# Nanobody swaps against ribosomal protein bS16

Target, small ribosomal subunit protein bS16 from unclassified Candidatus Omnitrophota (possibly one domain): MAAVIRLKRLGTKKKPHQRIIVIDSHKGRDMKAIEELGFYDPTKTPAFGNLKKERILHWIKMGAKPSPAVANIFRKSGII

Starting nanobody: QVQLVESGGGLVQAGGTLKLSCAASGSTSSIDLMAWYRQAPGKQRELVASILADVFIDYADSVKGRFTISKDNAENTLYLRMNSLKPEDTAVYYCKASRYTNSYTTRYWGQGTQVTVSS

The two are predicted to dock like this:
């Protein structure tokens, strides 16, 4: 499986919210996530939450590739 | 518990190469992340390179293409090969290991090894 870990936009322009998701890299960006790993909301401090660290590790061990934006979140949250 | 001991630092001229080692001992089978950080005088400690779950490698932009992180799982040793060294790479380099359990992270740090790059 060629999975990636990326952000998925939710909500509206006025109330943007993003989820950290695992998805098959061969699917379009609107395909359903395999798993949700956390939440990103730029209006909050901290802007990330509900990071499922053990599930993140599982997917990375299975070869999932974090996007640059997700990698930055991992750095800021202390996962990295 | 995990103990980390860095070695391989020293004085080198700009353009030179060094290889740092970090020997891990103790409960090493439970380590999820190993990383190199560095701290220059008067600056905050920063990530240099990391290996998460033995598969995901991440580098700071300032070292991409020059530094290579690797790990020998049989020897429980983390390496950093530093090529094309610049004076701005001068810092104390620290080894970090992290273990994730449930909702928290346990972090271990080495004592650091000094790298000095002269112009």
């Amino acid at each position: 499986m060629a999975a990636v870990i990326r952000l998925k936009r939710l909500g509206t322009k006025k109330k943007p919210h993003q989820r950290i998701i695992v998805i098959d890299s061969h699917k379009g960006r609107d395909m359903k996530a395999i798993e949700e790993l956390g939440f990103y909301d730029p209006t909050k401090t901290p802007a990330f939450g509900n990071l499922k660290k053990e599930r993140i590790l599982h997917w990375i061990k299975m070869g999932a590739k974090p996007s640059p934006a997700v990698a930055n979140i991992f750095r800021k949250s202390g996962i990295i | 518990q995990v103990q980390l001991v860095e070695s391989g630092g020293g004085l080198v001229q700009a353009g030179g190469t060094l290889k740092l080692s970090c020997a891990a001992s103790g409960s090493t089978s439970s380590i999820d992340l190993m990383a190199w950080y560095r701290q220059a005088p008067g600056k905050q400690r920063e990530l240099v390179a990391s290996i998460l779950a033995d598969v995901f490698i991440d580098y700071a932009d300032s070292v991409k293409g020059r530094f290579t992180i690797s790990k020998d799982n049989a020897e429980n040793t983390l390496y950093l090969r530093m090529n094309s060294l610049k004076p701005e790479d001068t810092a104390v380099y620290y080894c970090k290991a992290s273990r994730y359990t449930n909702s928290y992270t346990t972090r271990y740090w080495g004592q650091g090894t000094q790298v000095t790059v002269s112009s």

The target site combines helical residues K53, E54, L57, I60, K61, A71, R75 and S77 with loop residues L51, K52, P66, G78, I79 and I80. Numbering is sequential along each chain, with no antibody scheme. Every structure and outcome here comes from a prediction model's view of the interface, with nothing measured in a lab.

Each round swaps nanobody residues in the incumbent, the best design so far.

## Round 1: Y100R/S103N

In CDR3, Y100 rests against target K53, L57 and I79 and hydrogen-bonds to the I79 backbone; S103 has no steady partner. The variant scores far below the starting design. The model cannot place it confidently, perhaps because arginine brings positive charge near target K53 and a hydrophobic patch.

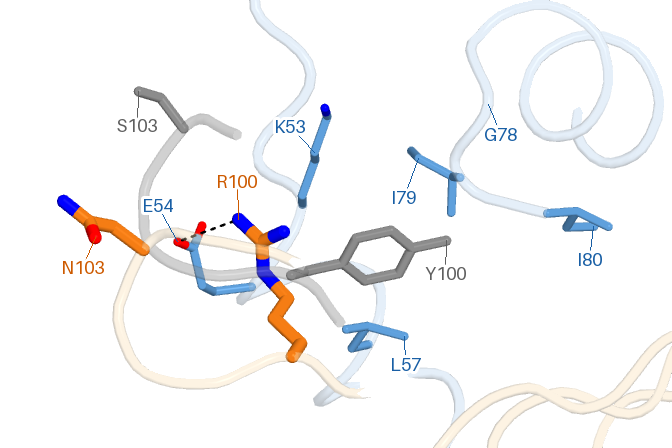
Y100R/S103N near target K53, L57 and I79, with old side chains gray, new ones orange and target residues blue. Only one of the repeated predictions is pictured each time, with dashes for its possible hydrogen bonds; some don't hold up in repeat predictions, and the text doesn't count them.

## Round 2: L33I/A53L

CDR1's L33 touches target I80, while CDR2's A53 meets target I60 and K61. These swaps are predicted to destabilize the complex greatly. No reliable pose emerges; both residues stay hydrophobic, so shape may be the problem.

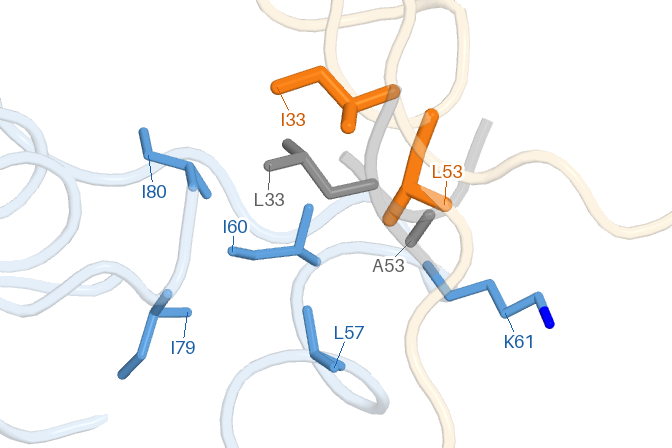
L33I/A53L with target L57, I60, K61, I79 and I80.

## Round 3: V55D/N102A

V55 in CDR2 leans on target I60, and the backbone of CDR3's N102 hydrogen-bonds to target E54. By the model, this variant is much less likely to bind. Its placement is uncertain, and a carboxylate beside isoleucine is one plausible cost.

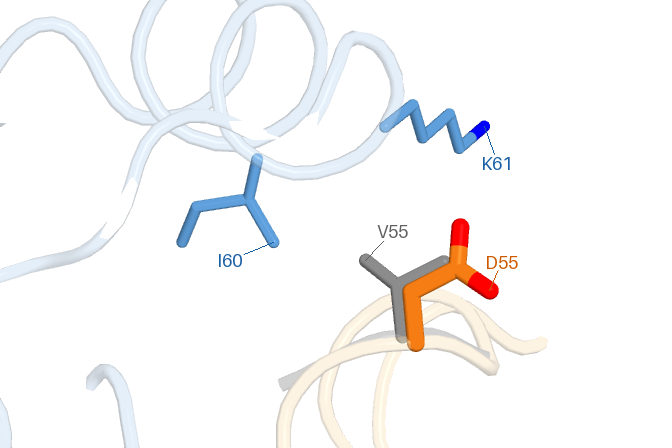
V55D, laid onto the earlier pose, beside target I60 and K61.

## Round 4: D58E/T101Y

CDR2's D58 forms a salt bridge with target R75; CDR3's T101 only grazes target E54. The pair is predicted to be very harmful. With no dependable pose, either the longer acid or the bulky ring could be responsible.

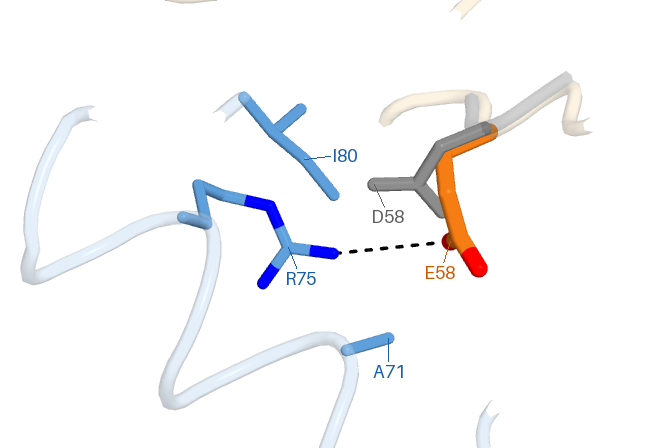
D58E near target A71, R75 and I80.

## Round 5: S50R/Y100W

S50 in CDR2 brushes target I80, and Y100 covers target K53, L57 and I79. The result scores far below the incumbent and lacks a convincing pose. Both replacements are larger, which suggests crowding.

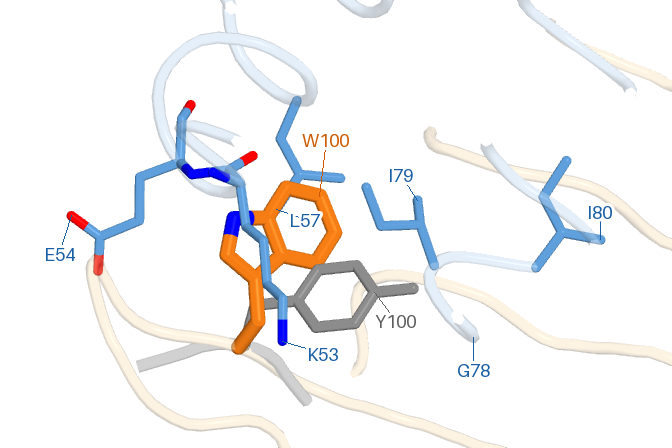
Y100W, laid onto the earlier pose, among target K53, L57 and I79.

## Round 6: A53V/F56Y

A53 sits against target I60 and K61, and CDR2's F56 against target P66 and A71. Together the swaps are predicted to stabilize the complex, and both carry forward.

V53 adds target L57 to its partners, while Y56 keeps P66 and trades A71 for I60 and I80. Fuller coverage of this hydrophobic surface may explain the gain, though neither swap is tested alone. Elsewhere, V55 gains target K61 and N102 settles against target E54. Y100 loosens from target K53, and the hydrogen bond to the target G78 backbone passes from R107 to Y100.

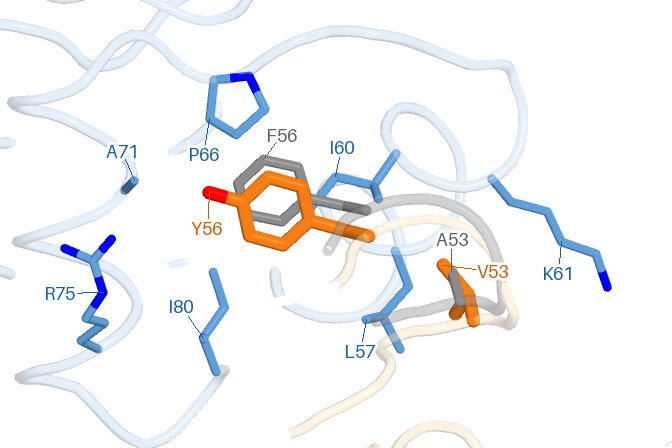
A53V/F56Y with target L57, I60, K61, P66 and I80.

## Round 7: L33N/D58Y

L33 now only skims target I79; D58 pairs with target R75 and touches I80. This variant is predicted to bind more tightly and becomes the incumbent. N33 lightly touches target I79 and I80, and Y58 lies against R75 and I80. A ring can cover both arginine and a hydrophobic neighbor, which may outweigh the lost salt bridge.

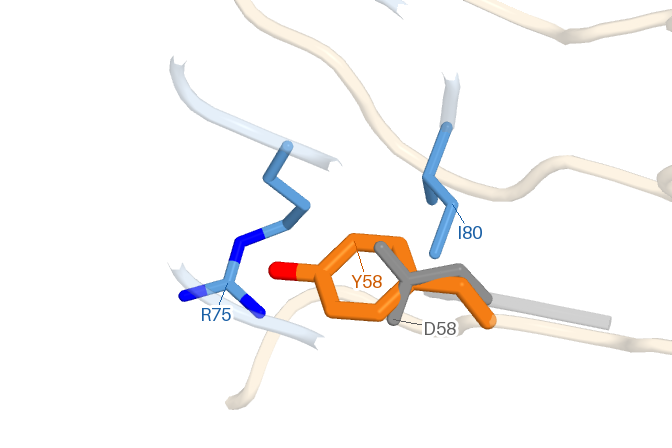
D58Y beside target R75 and I80.

## Round 8: S50W/N102Y

S50 is just within reach of target I80. N102 nestles against target E54 and hydrogen-bonds to the backbone of K53 and E54. The model rates binding far less likely and settles on no pose. Tryptophan may not fit, or tyrosine may disrupt those bonds.

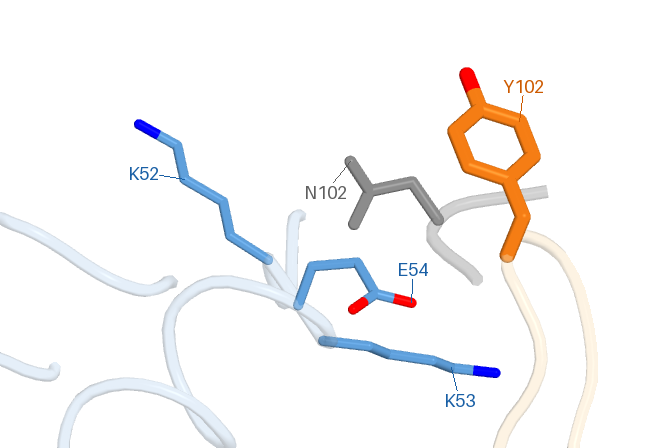
N102Y near target K52, K53 and E54.

## Round 9: V53W/Y56R

V53 contacts target L57, I60 and K61, while Y56 contacts target I60, P66 and I80. A large destabilization is predicted, with no trustworthy pose. Tryptophan probably overfills a small space, and arginine is an unlikely match for nonpolar partners.

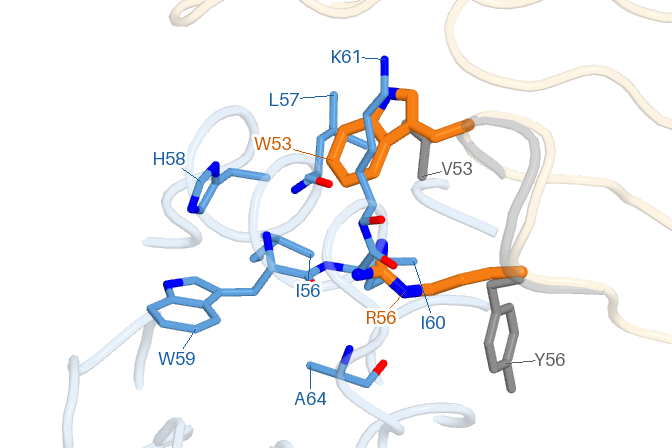
V53W/Y56R, laid onto the earlier pose, near target L57, I60 and K61.

## Round 10: Y56S/Y104F

Y56 spans target I60, P66 and I80, whereas CDR3's Y104 makes glancing contact with target K53. The variant scores far below the incumbent. It cannot be placed reliably, and losing the well-packed ring at 56 seems the likelier cause.

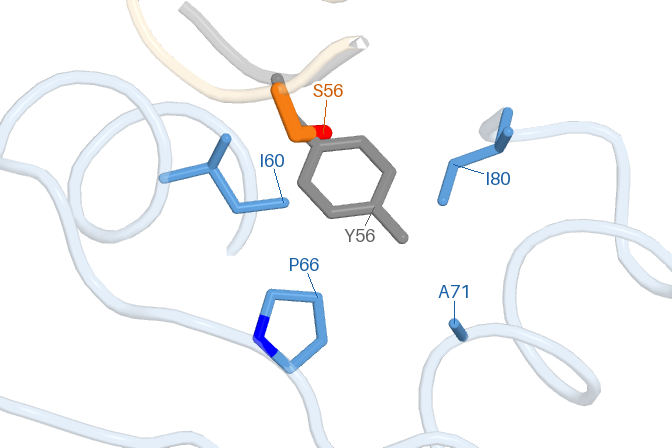
Y56S with target I60, P66, A71 and I80.

## Round 11: V55A/Y56R

V55 rests on target K61, next to Y56 on target I60, P66 and I80. Much weaker binding is predicted, and the pose is unresolved. All three variants lacking an aromatic residue at 56 fare this way, although each carries a second swap.

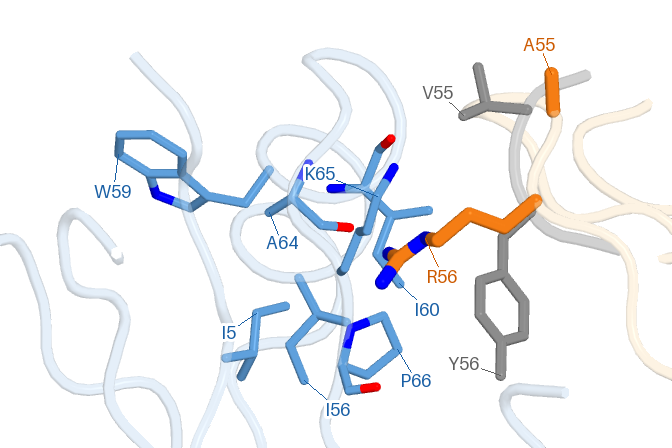
V55A/Y56R, laid onto the earlier pose, near target W59, I60 and P66.

## Round 12: Y104N

Y104 makes only a faint contact with target K53. The swap is predicted to be harmless, scoring about level with the incumbent, which stays. N104 touches K53 just as lightly, so the ring appears dispensable.

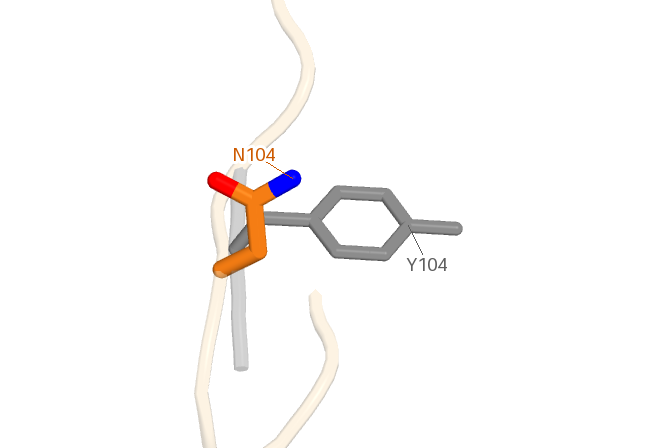
Y104N, with no target residue close enough to draw.

## Round 13: Y58S

Y58 lies across target R75 and I80. With serine, the nanobody is predicted to bind more weakly. S58 loses R75 and scarcely reaches I80, suggesting that tyrosine's broad surface matters.

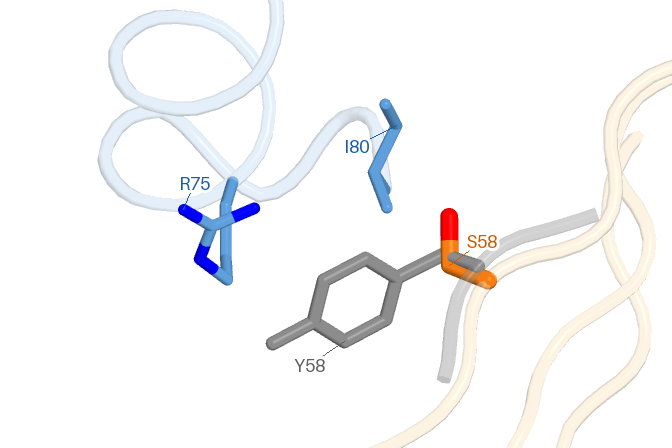
Y58S beside target R75 and I80.

## Round 14: V55I/T101Q

V55 touches target K61, and T101 grazes target K53 and E54. This pair scores below the incumbent. I55 shifts from K61 to target I60, while Q101 keeps the same light contacts. These small differences do not clearly explain the drop.

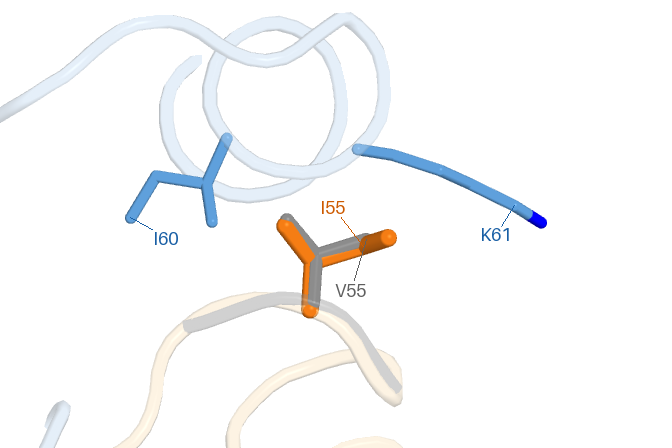
V55I near target I60 and K61.

## Round 15: N102R/T105Q

N102 hydrogen-bonds to the backbone of target K53 and E54, and CDR3's T105 bonds to K53. The swaps are predicted to be harmful. R102 retains only a bond from its own backbone to E54, and Q105 turns to the target G78 backbone. Longer side chains seem to loosen the hold on K53.

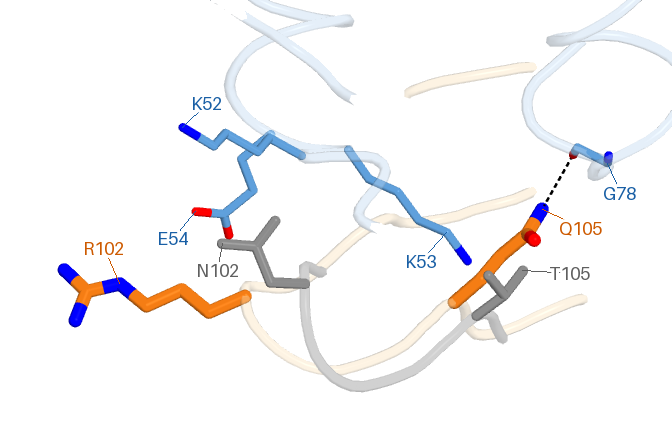
N102R/T105Q with target K52, K53, E54 and G78.

## Round 16: Y58G

Y58 supplies contacts with target R75 and I80. Glycine makes binding far less likely, by the model. G58 has no steady partner, and the drop exceeds serine's, consistent with further lost contact and perhaps a more flexible backbone.

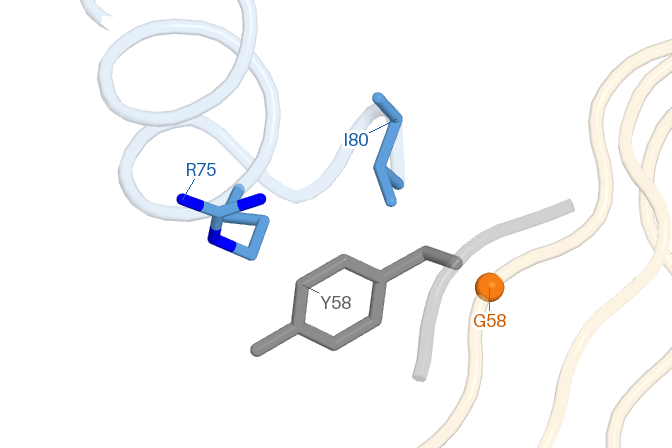
Y58G beside target R75 and I80.

## Round 17: T101W/T105E

T101 brushes target K53 and E54, while T105 hydrogen-bonds to K53. The variant scores far below the incumbent, without a credible pose. Glutamate could in principle pair with the lysine, but its length or tryptophan's bulk may disturb the loop.

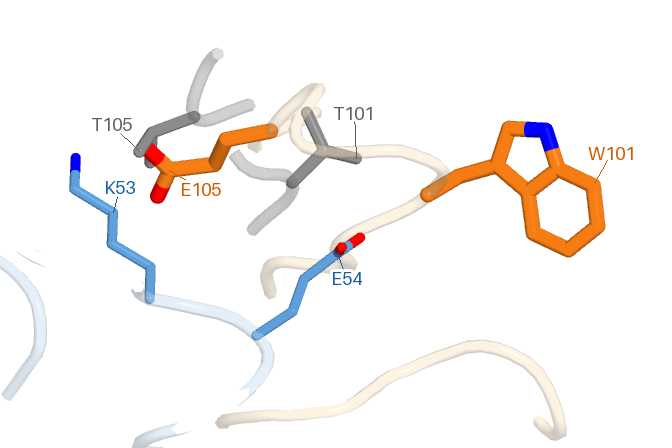
T101W/T105E near target K53 and E54.

## Round 18: Y100L

Y100 contacts target K53, L57 and I79 and hydrogen-bonds to the backbone of G78 and I79. Leucine is predicted to be helpful and joins the incumbent. L100 keeps only the L57 and I79 contacts. Since this swap stands alone, a compact hydrophobic fit appears worth more here than tyrosine's hydrogen bonds.

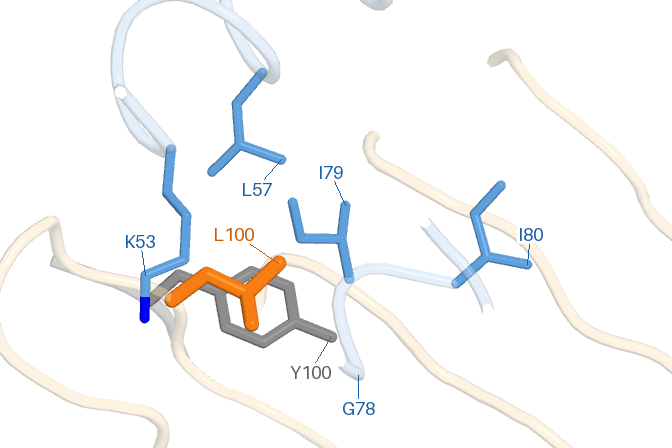
Y100L among target K53, L57, G78 and I79.

## Round 19: L52M/L100M

CDR2's L52 sits against target L57, I60 and I79, and L100 shares L57 and I79. The methionines are predicted to destabilize the complex severely. Both keep those partners, and M52 adds target I80, so the contacts do not explain the loss. Methionine's greater flexibility may contribute.

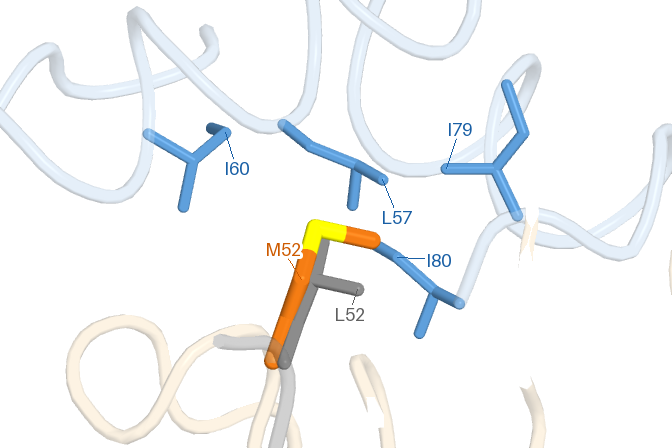
L52M with target L57, I60, I79 and I80.

## The final design

The best design comes from round 18 and carries L33N/A53V/F56Y/D58Y/Y100L. It scores far above the start, and its predicted interface is moderately confident. In this model, N33 hydrogen-bonds to the target I79 backbone and framework L47 touches target R75.

Final sequence: QVQLVESGGGLVQAGGTLKLSCAASGSTSSIDNMAWYRQAPGKQRELVASILVDVYIYYADSVKGRFTISKDNAENTLYLRMNSLKPEDTAVYYCKASRLTNSYTTRYWGQGTQVTVSS

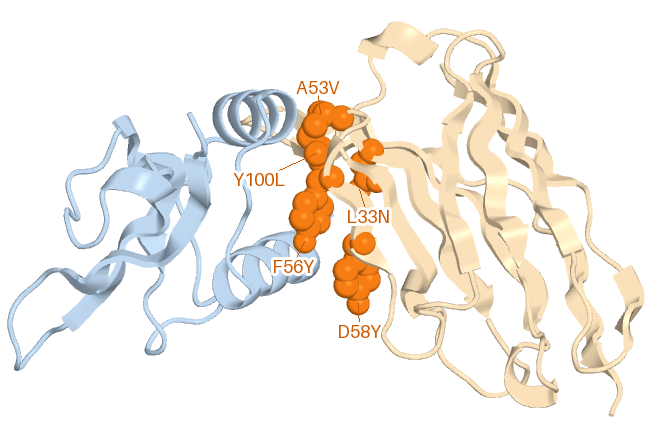
The final complex, with the target pale blue, the nanobody pale orange and side chains that differ from the start as orange spheres.

## What the target wants

The predictions favor compact, branched hydrophobic residues over target L57, I60, K61 and I79: nanobody L52, V53, V55 and L100. They also favor tyrosines at 56, against target P66 and I80, and at 58, across target R75 and I80. Single swaps give the firmest support to L100 and Y58. Around target K53 and E54, the preference is for short polar residues, nanobody T101, N102 and T105, while position 104 tolerates losing its ring.

The predictions argue against shrinking nanobody position 58. More tentatively, because these swaps come in pairs, they disfavor bulk at 50, 53, 101 and 102, charge at 55, 56 and 100, loss of the ring at 56, longer side chains at 105, and methionines in place of L52 and L100.